The target was DNA-damage-inducible protein D from a bacterium of the Terrabacteria group, possibly just one domain of the full protein. Its site was mostly helical, a stretch of hydrophobic side chains with polar and charged residues around it. The binder, a 78-residue minibinder, met this surface with a loop and its third and fourth helices. All structures and outcomes here were computed predictions, untested by experiment.

Target sequence: MRKGLYGGLGVKQIHERKGLKKNQQILDHMGSTELAANLFRATQTEEKLNRENIQGKENAGRTHYEVGAKVRQTIADFWGTMPENLPTPDKSVKQIEKEEKKRIGRGSSKPFS

Starting binder: SKEERLEAFRDRVAELAKGGKKNQKAIIALLEEGSDEDLLSPPFDDPRSFYFLRALLIVADSPEGRAVLEKRLRRILQ

Co-folded model of the target and the binder:
Amino acid sequence: MRKGLYGGLGVKQIHERKGLKKNQQILDHMGSTELAANLFRATQTEEKLNRENIQGKENAGRTHYEVGAKVRQTIADFWGTMPENLPTPDKSVKQIEKEEKKRIGRGSSKPFS
Amino acid sequence: SKEERLEAFRDRVAELAKGGKKNQKAIIALLEEGSDEDLLSPPFDDPRSFYFLRALLIVADSPEGRAVLEKRLRRILQ
């Protein structure tokens, strides 16, 4: 299902590309842009399946691929790189979330003098 | 109706996304309150689809927003 978005790479290839251990999940190790793209693909696909009354596992799989490929084309023009070439965060999404909350609490003023 | 709710949700997301990062917290709240049906992205030929993508990008740029997006993606992928 992710293959259209990642230029033909499947789950195994993406996992290897990110350098993840066997117990680490791809979803937990997505950067912000990558997470947004995957959610957009997933919700675009669900909308299309519902609106066009697409039924059956094979048809749903093809729809996921087609939508993913279109999202991939859109982000190529927007970001200048592909999802599989985005850097993998050193920390999980949950760890990044904790650290960003600490940082955001301190970012409103510009001390310079 | 469900259709009217969805159209209103899509309009509101697009309006907030046009305001950019200043609307980040408002977009997070809106997406968090949205049902799974509300979160169905507008089709590609709908001009609001681009603003929906922009909204997701804006929201993903904060820890709170990323948590909302991750939760929704996990639910869809189950």

Each design was made from, and compared with, the best one so far, called the working design. Swaps always refer to the binder.

## Design 1: L77E

L77E increased predicted affinity. The leucine in helix 4 had only grazed the target's R2, L27 and R41, whereas the glutamate formed salt bridges with both arginines. A carboxylate probably suited this positively charged corner better than a hydrocarbon side chain that found little to grip. This became the working design.

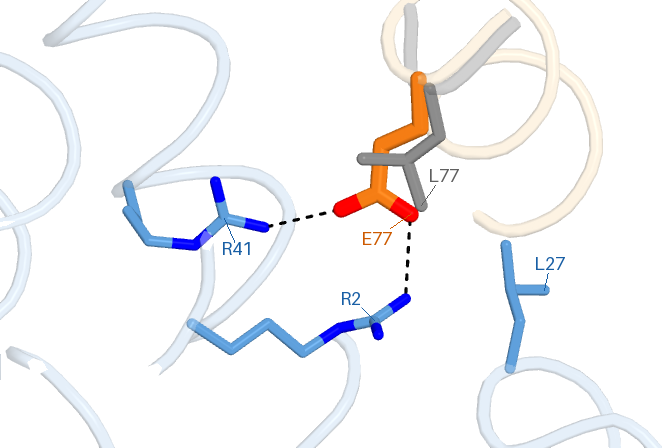
L77E beside the target's R2, L27 and R41, with the old side chain in gray, the new one in orange and target residues in blue. In every panel, a dashed line is a polar contact in that particular model; the text goes by what most predictions agree on, which may be fewer bonds.

## Design 2: L40K and L56I

With L40K and L56I, the binder was predicted to bind more weakly. In the loop, L40 had rested against the target's E46 and E47. The lysine touched only E47 and made no salt bridge, despite its complementary charge. In helix 3, isoleucine kept the leucine's target partners, A36, L39 and F40, but the binder's F52, R66 and R72 lost contacts. Either swap could have been responsible, and neither was kept.

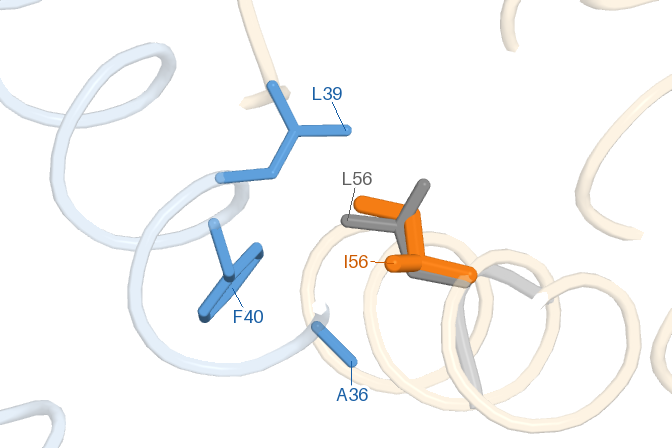
L56I with the target's A36, L39 and F40, the old binder superimposed on the new pose.

## Design 3: F44P and E70A

The pairing of F44P and E70A was predicted to be beneficial. Proline gave up the phenylalanine's contacts with the target's F40, V67, K70 and V71, retaining only Q44. In helix 4, E70 had sat close to the target's like-charged D28, while the alanine lay against the target's L35 and V93. Relief of charge repulsion, or a stiffer loop, may have outweighed the lost aromatic packing. Both swaps entered the working design.

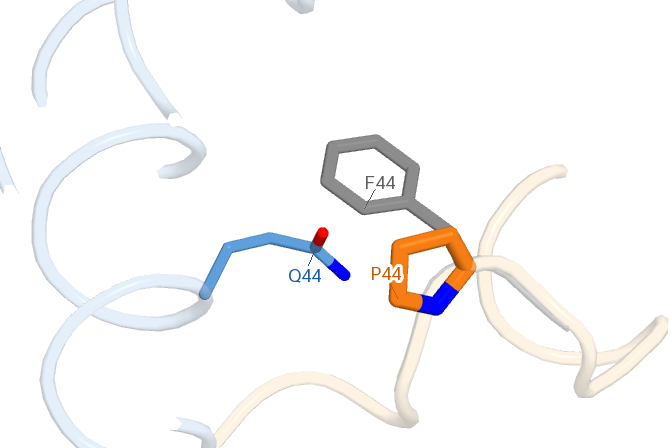
F44P near the target's Q44, with the old binder overlaid on the new pose.

## Design 4: S41Y

Predicted affinity fell sharply with S41Y. The loop serine had nestled among the target's F40, T43 and Q44, hydrogen bonding to T43 through both side chain and backbone. Tyrosine still touched F40 and T43, but lost the hydrogen bonds and the Q44 contact. The ring was probably too large to let the loop sit so closely, and the serine stayed.

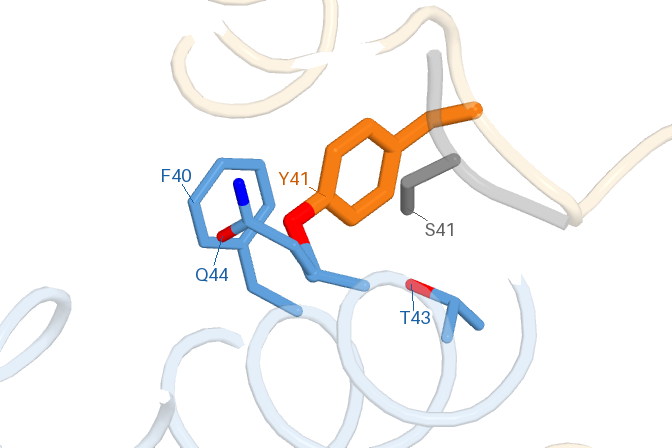
S41Y with the target's F40, T43 and Q44.

## Design 5: L53V and A60H

Together, L53V and A60H were expected to hurt badly. Valine still met the target's F40 and added F78, and histidine preserved the alanine's backbone hydrogen bond to the target's S32. The losses lay between them on helix 3, where L56 left the target's L39 and L57 left T33 and A36. A bulky histidine or a helix-unfriendly valine may have shifted the helix. Both were discarded.

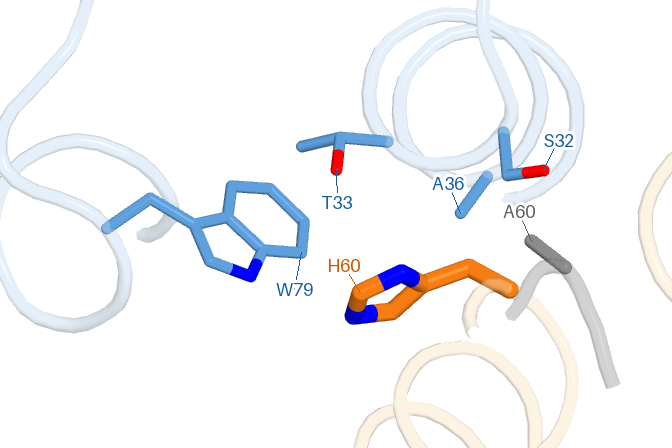
A60H among the target's S32, T33, A36 and W79.

## Design 6: E32F and L53K

E32F with L53K was predicted to be neutral. Position 32, in helix 2, went from having no lasting contact to touching the target's F112. K53 kept the target's F40 and reached F78 and W79, plausibly because lysine's long hydrocarbon stem can lie along aromatic rings. These gains may have been offset by losses, including the hydrogen bond from the binder's S41 to the target's T43. The working design was unchanged.

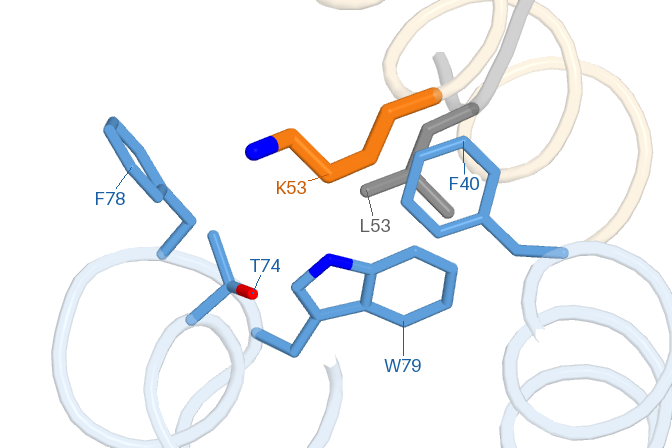
L53K alongside the target's F40, T74, F78 and W79.

## Design 7: F9K and L56I

The variant carrying F9K and L56I was predicted to bind far more weakly. Neither residue at position 9, in helix 1, made steady contact with the target, and I56 again retained the target's A36, L39 and F40. Elsewhere, the binder's S41 switched its hydrogen bond from the target's T43 to Q44. The contacts hardly explained so large a drop, though lysine may have disturbed the binder's own fold. The pair was dropped.

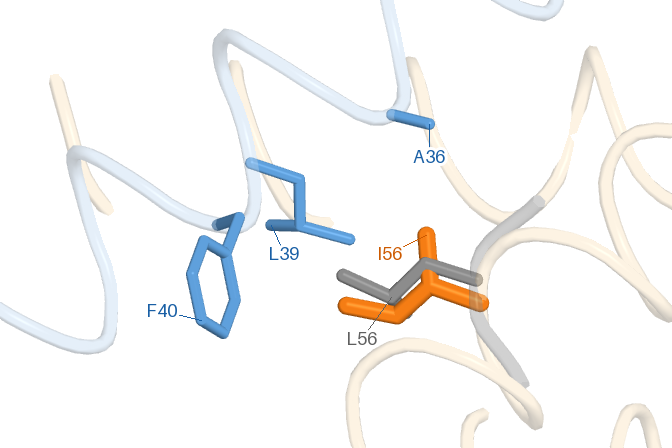
L56I against the target's A36, L39 and F40.

## Design 8: P63E and R74Y

Predicted affinity stayed about level after P63E and R74Y, both in helix 4. The proline had touched the target's E100. The glutamate instead formed a salt bridge with the target's K91, but also came near the like-charged E99. Tyrosine preserved the arginine's contact with the target's L27 while forfeiting its salt bridges to D28 and E97. Gains and losses may have cancelled, and neither swap was adopted.

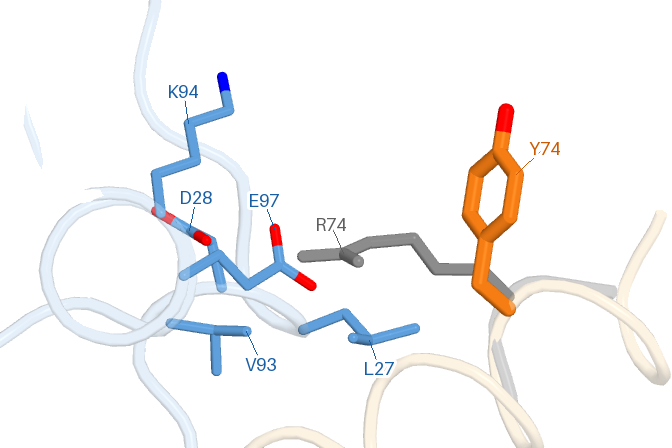
R74Y with the target's L27, D28, V93, K94 and E97.

## Design 9: D61E

D61E made no appreciable difference to predicted affinity. Neither acid at this helix 3 position engaged the target consistently, so an extra methylene with the same charge had little to alter. The aspartate remained.

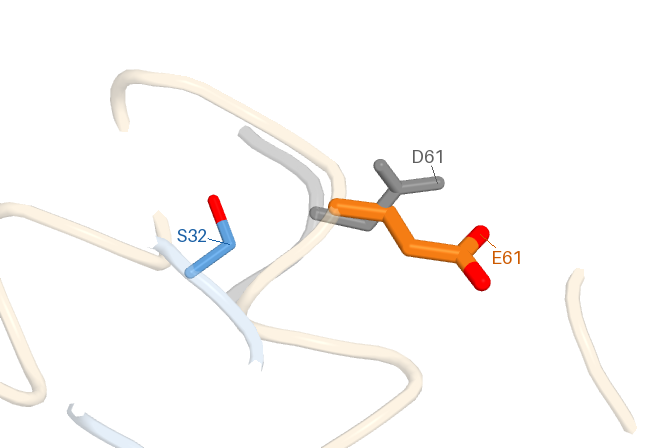
D61E near the target's S32.

## Design 10: F52Y and L69G

A large decrease in predicted affinity followed F52Y and L69G. F52 had leaned on the target's F40, which tyrosine only brushed. L69 had covered the target's A36 and L39, whereas glycine made only glancing contact with L35 and L39. Both swaps thus thinned the hydrophobic packing, and glycine may also have loosened helix 4. Their shares could not be separated, and neither was kept.

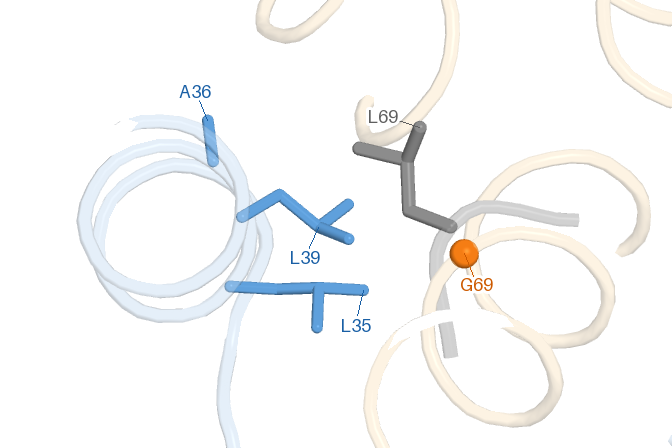
L69G opposite the target's L35, A36 and L39.

## Design 11: P43H and L57E

P43H and L57E were predicted to be strongly deleterious. Histidine lost the loop proline's contact with the target's E47 and scarcely reached Q44. L57 had sat against the target's T33, A36 and W79. Glutamate hydrogen bonded to T33 and still met W79 but lost A36, and the binder's A60 lost its backbone bond to the target's S32. Placing a charge in this largely nonpolar spot may have cost more than the new bond returned. The working design stood.

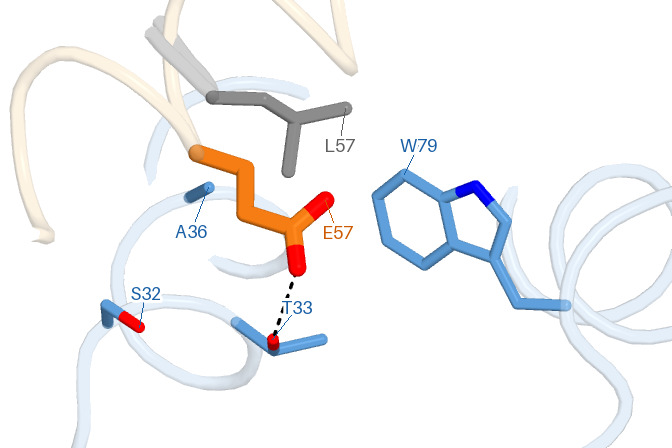
L57E with the target's S32, T33, A36 and W79.

## Design 12: P43D and L57W

Combining P43D with L57W lowered predicted affinity greatly. Aspartate traded the proline's contact with the target's E47 for a salt bridge to R51. Tryptophan touched only the target's W79, abandoning T33 and A36, perhaps because it could not fit where leucine had. As in the previous design, the loop had also lost a proline, so either position might have mattered. Both swaps were set aside.

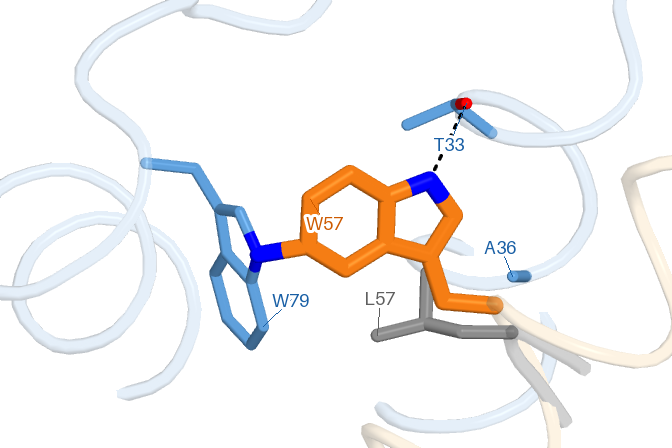
L57W beside the target's T33, A36 and W79.

## Design 13: A67G and L73D

A67G and L73D were expected to hurt severely, and the variant could not be placed reliably on the target, leaving its contacts unknown. Before the swaps, A67 had touched the target's E97, and L73 had fitted against L27, N38 and L39. Aspartate would bring a charge between those leucines, and both new residues tend to destabilize helices. Either effect was plausible, and the pair went no further.

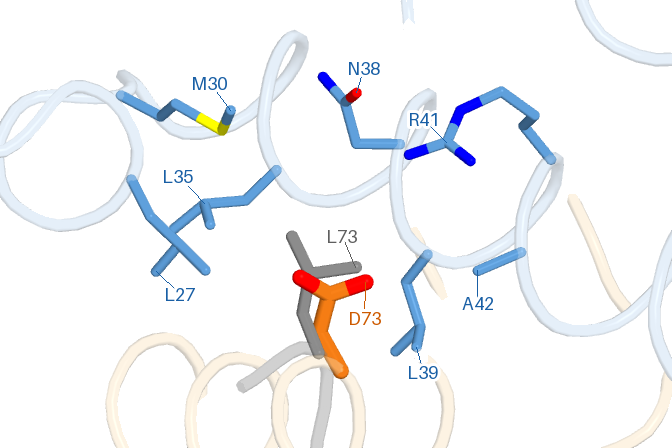
L73D with the target's L27, M30, L35, N38, L39, R41 and A42, the variant superimposed on the earlier design's pose.

## Design 14: L53W and A70W

The two tryptophans of L53W and A70W left predicted affinity essentially unchanged. W53 added the target's A36 and A37 to its F40 contact. W70 lost the target's L35, kept V93, reached L27 and K94, and hydrogen bonded to D28. Meanwhile, the binder's L57 lost the target's W79, and R66 lost its bond to the backbone of M30. The rings seemed to find room at their neighbours' expense, and were not retained.

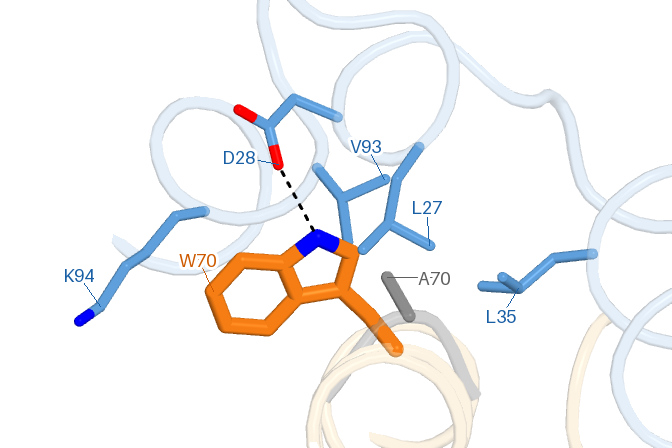
A70W among the target's L27, D28, L35, V93 and K94.

## Design 15: L56F and A67L

With L56F and A67L, the binder was predicted to bind more tightly. Phenylalanine met the same target residues as leucine, A36, L39 and F40, perhaps covering them more fully. L67 extended beyond the alanine's contact with the target's E97 to I96 and E100. The binder's S49 also gained a hydrogen bond to the target's Q44, and F50 reached T74, although R74 lost its salt bridge to E97. Better hydrophobic packing probably helped, and both swaps joined the working design.

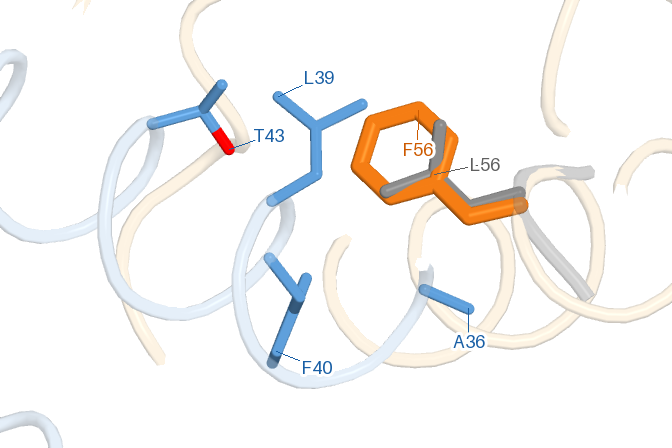
L56F with the target's A36, L39, F40 and T43.

## Design 16: P44F and L53F

P44F and L53F had a neutral predicted effect. The restored F44 regained the target's F40, V67 and K70, and F53 spread from the target's F40 and W79 to A37, V71, T74 and I75. However, the binder's F52 lost the target's F40, and S49 lost its bond to Q44. A broader footprint again brought no predicted gain, and the working design was left alone.

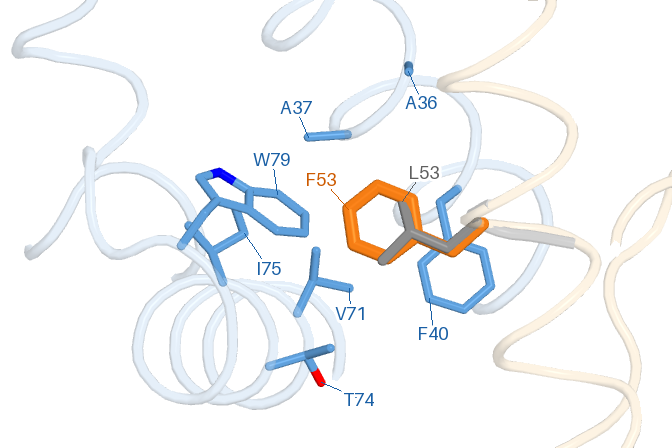
L53F amid the target's A36, A37, F40, V71, T74, I75 and W79.

## Design 17: F56I

F56I decreased predicted affinity. Isoleucine still touched the target's A36, L39 and F40, but the binder's S49, F50 and L57 lost the target's Q44, T74 and T33, respectively. This lone swap showed that phenylalanine was favored over isoleucine here, possibly because a smaller, β-branched side chain seated helix 3 less well. That reading also fitted both earlier designs containing I56. The phenylalanine stayed.

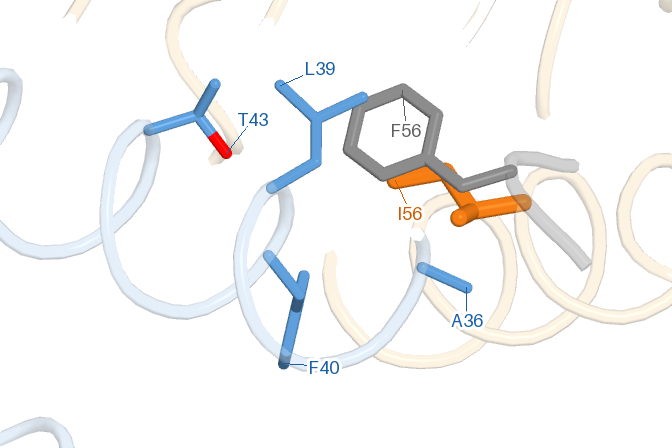
F56I facing the target's A36, L39, F40 and T43.

## What the target wanted

The best overall was design 15, carrying F44P, L56F, A67L, E70A and L77E. It was predicted to bind far more tightly than the starting binder, and its interface was modelled with confidence.

Final binder: SKEERLEAFRDRVAELAKGGKKNQKAIIALLEEGSDEDLLSPPPDDPRSFYFLRAFLIVADSPEGRLVLAKRLRRIEQ

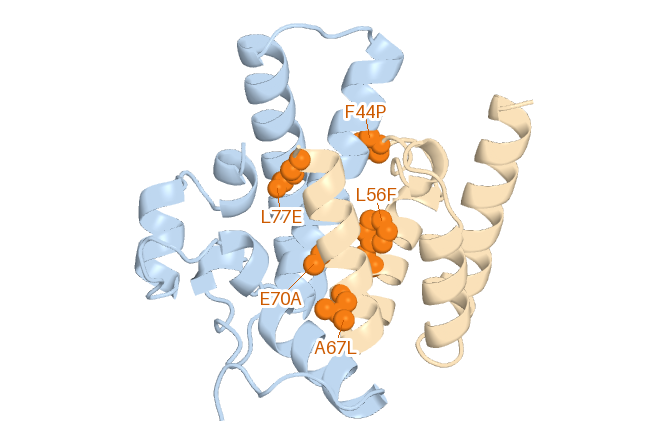
The whole final complex, with the target in pale blue, the binder in pale orange and the side chains that differ from the start as orange spheres.

The predictions favored a hydrophobic centre, with the binder's F52, F56, L57, L69 and L73 covering the target's L27, A36, L39, F40 and W79. Around it, they favored glutamate at binder position 77 facing the target's R2 and R41, and a small serine at 41 bonding to the target's T43. Leucine at 67, proline at 44 and alanine in place of an acid at 70 were also favored, though each arrived with another swap. Binder position 53 accepted several large side chains in paired swaps, without net gain.

The predictions argued against tyrosine at binder position 41 and isoleucine at 56. With less certainty, since these came in pairs, they also disfavored histidine at 60, glycine in helix 4, an acid at 57 or 73, tryptophan at 57, and replacing P43 or F9.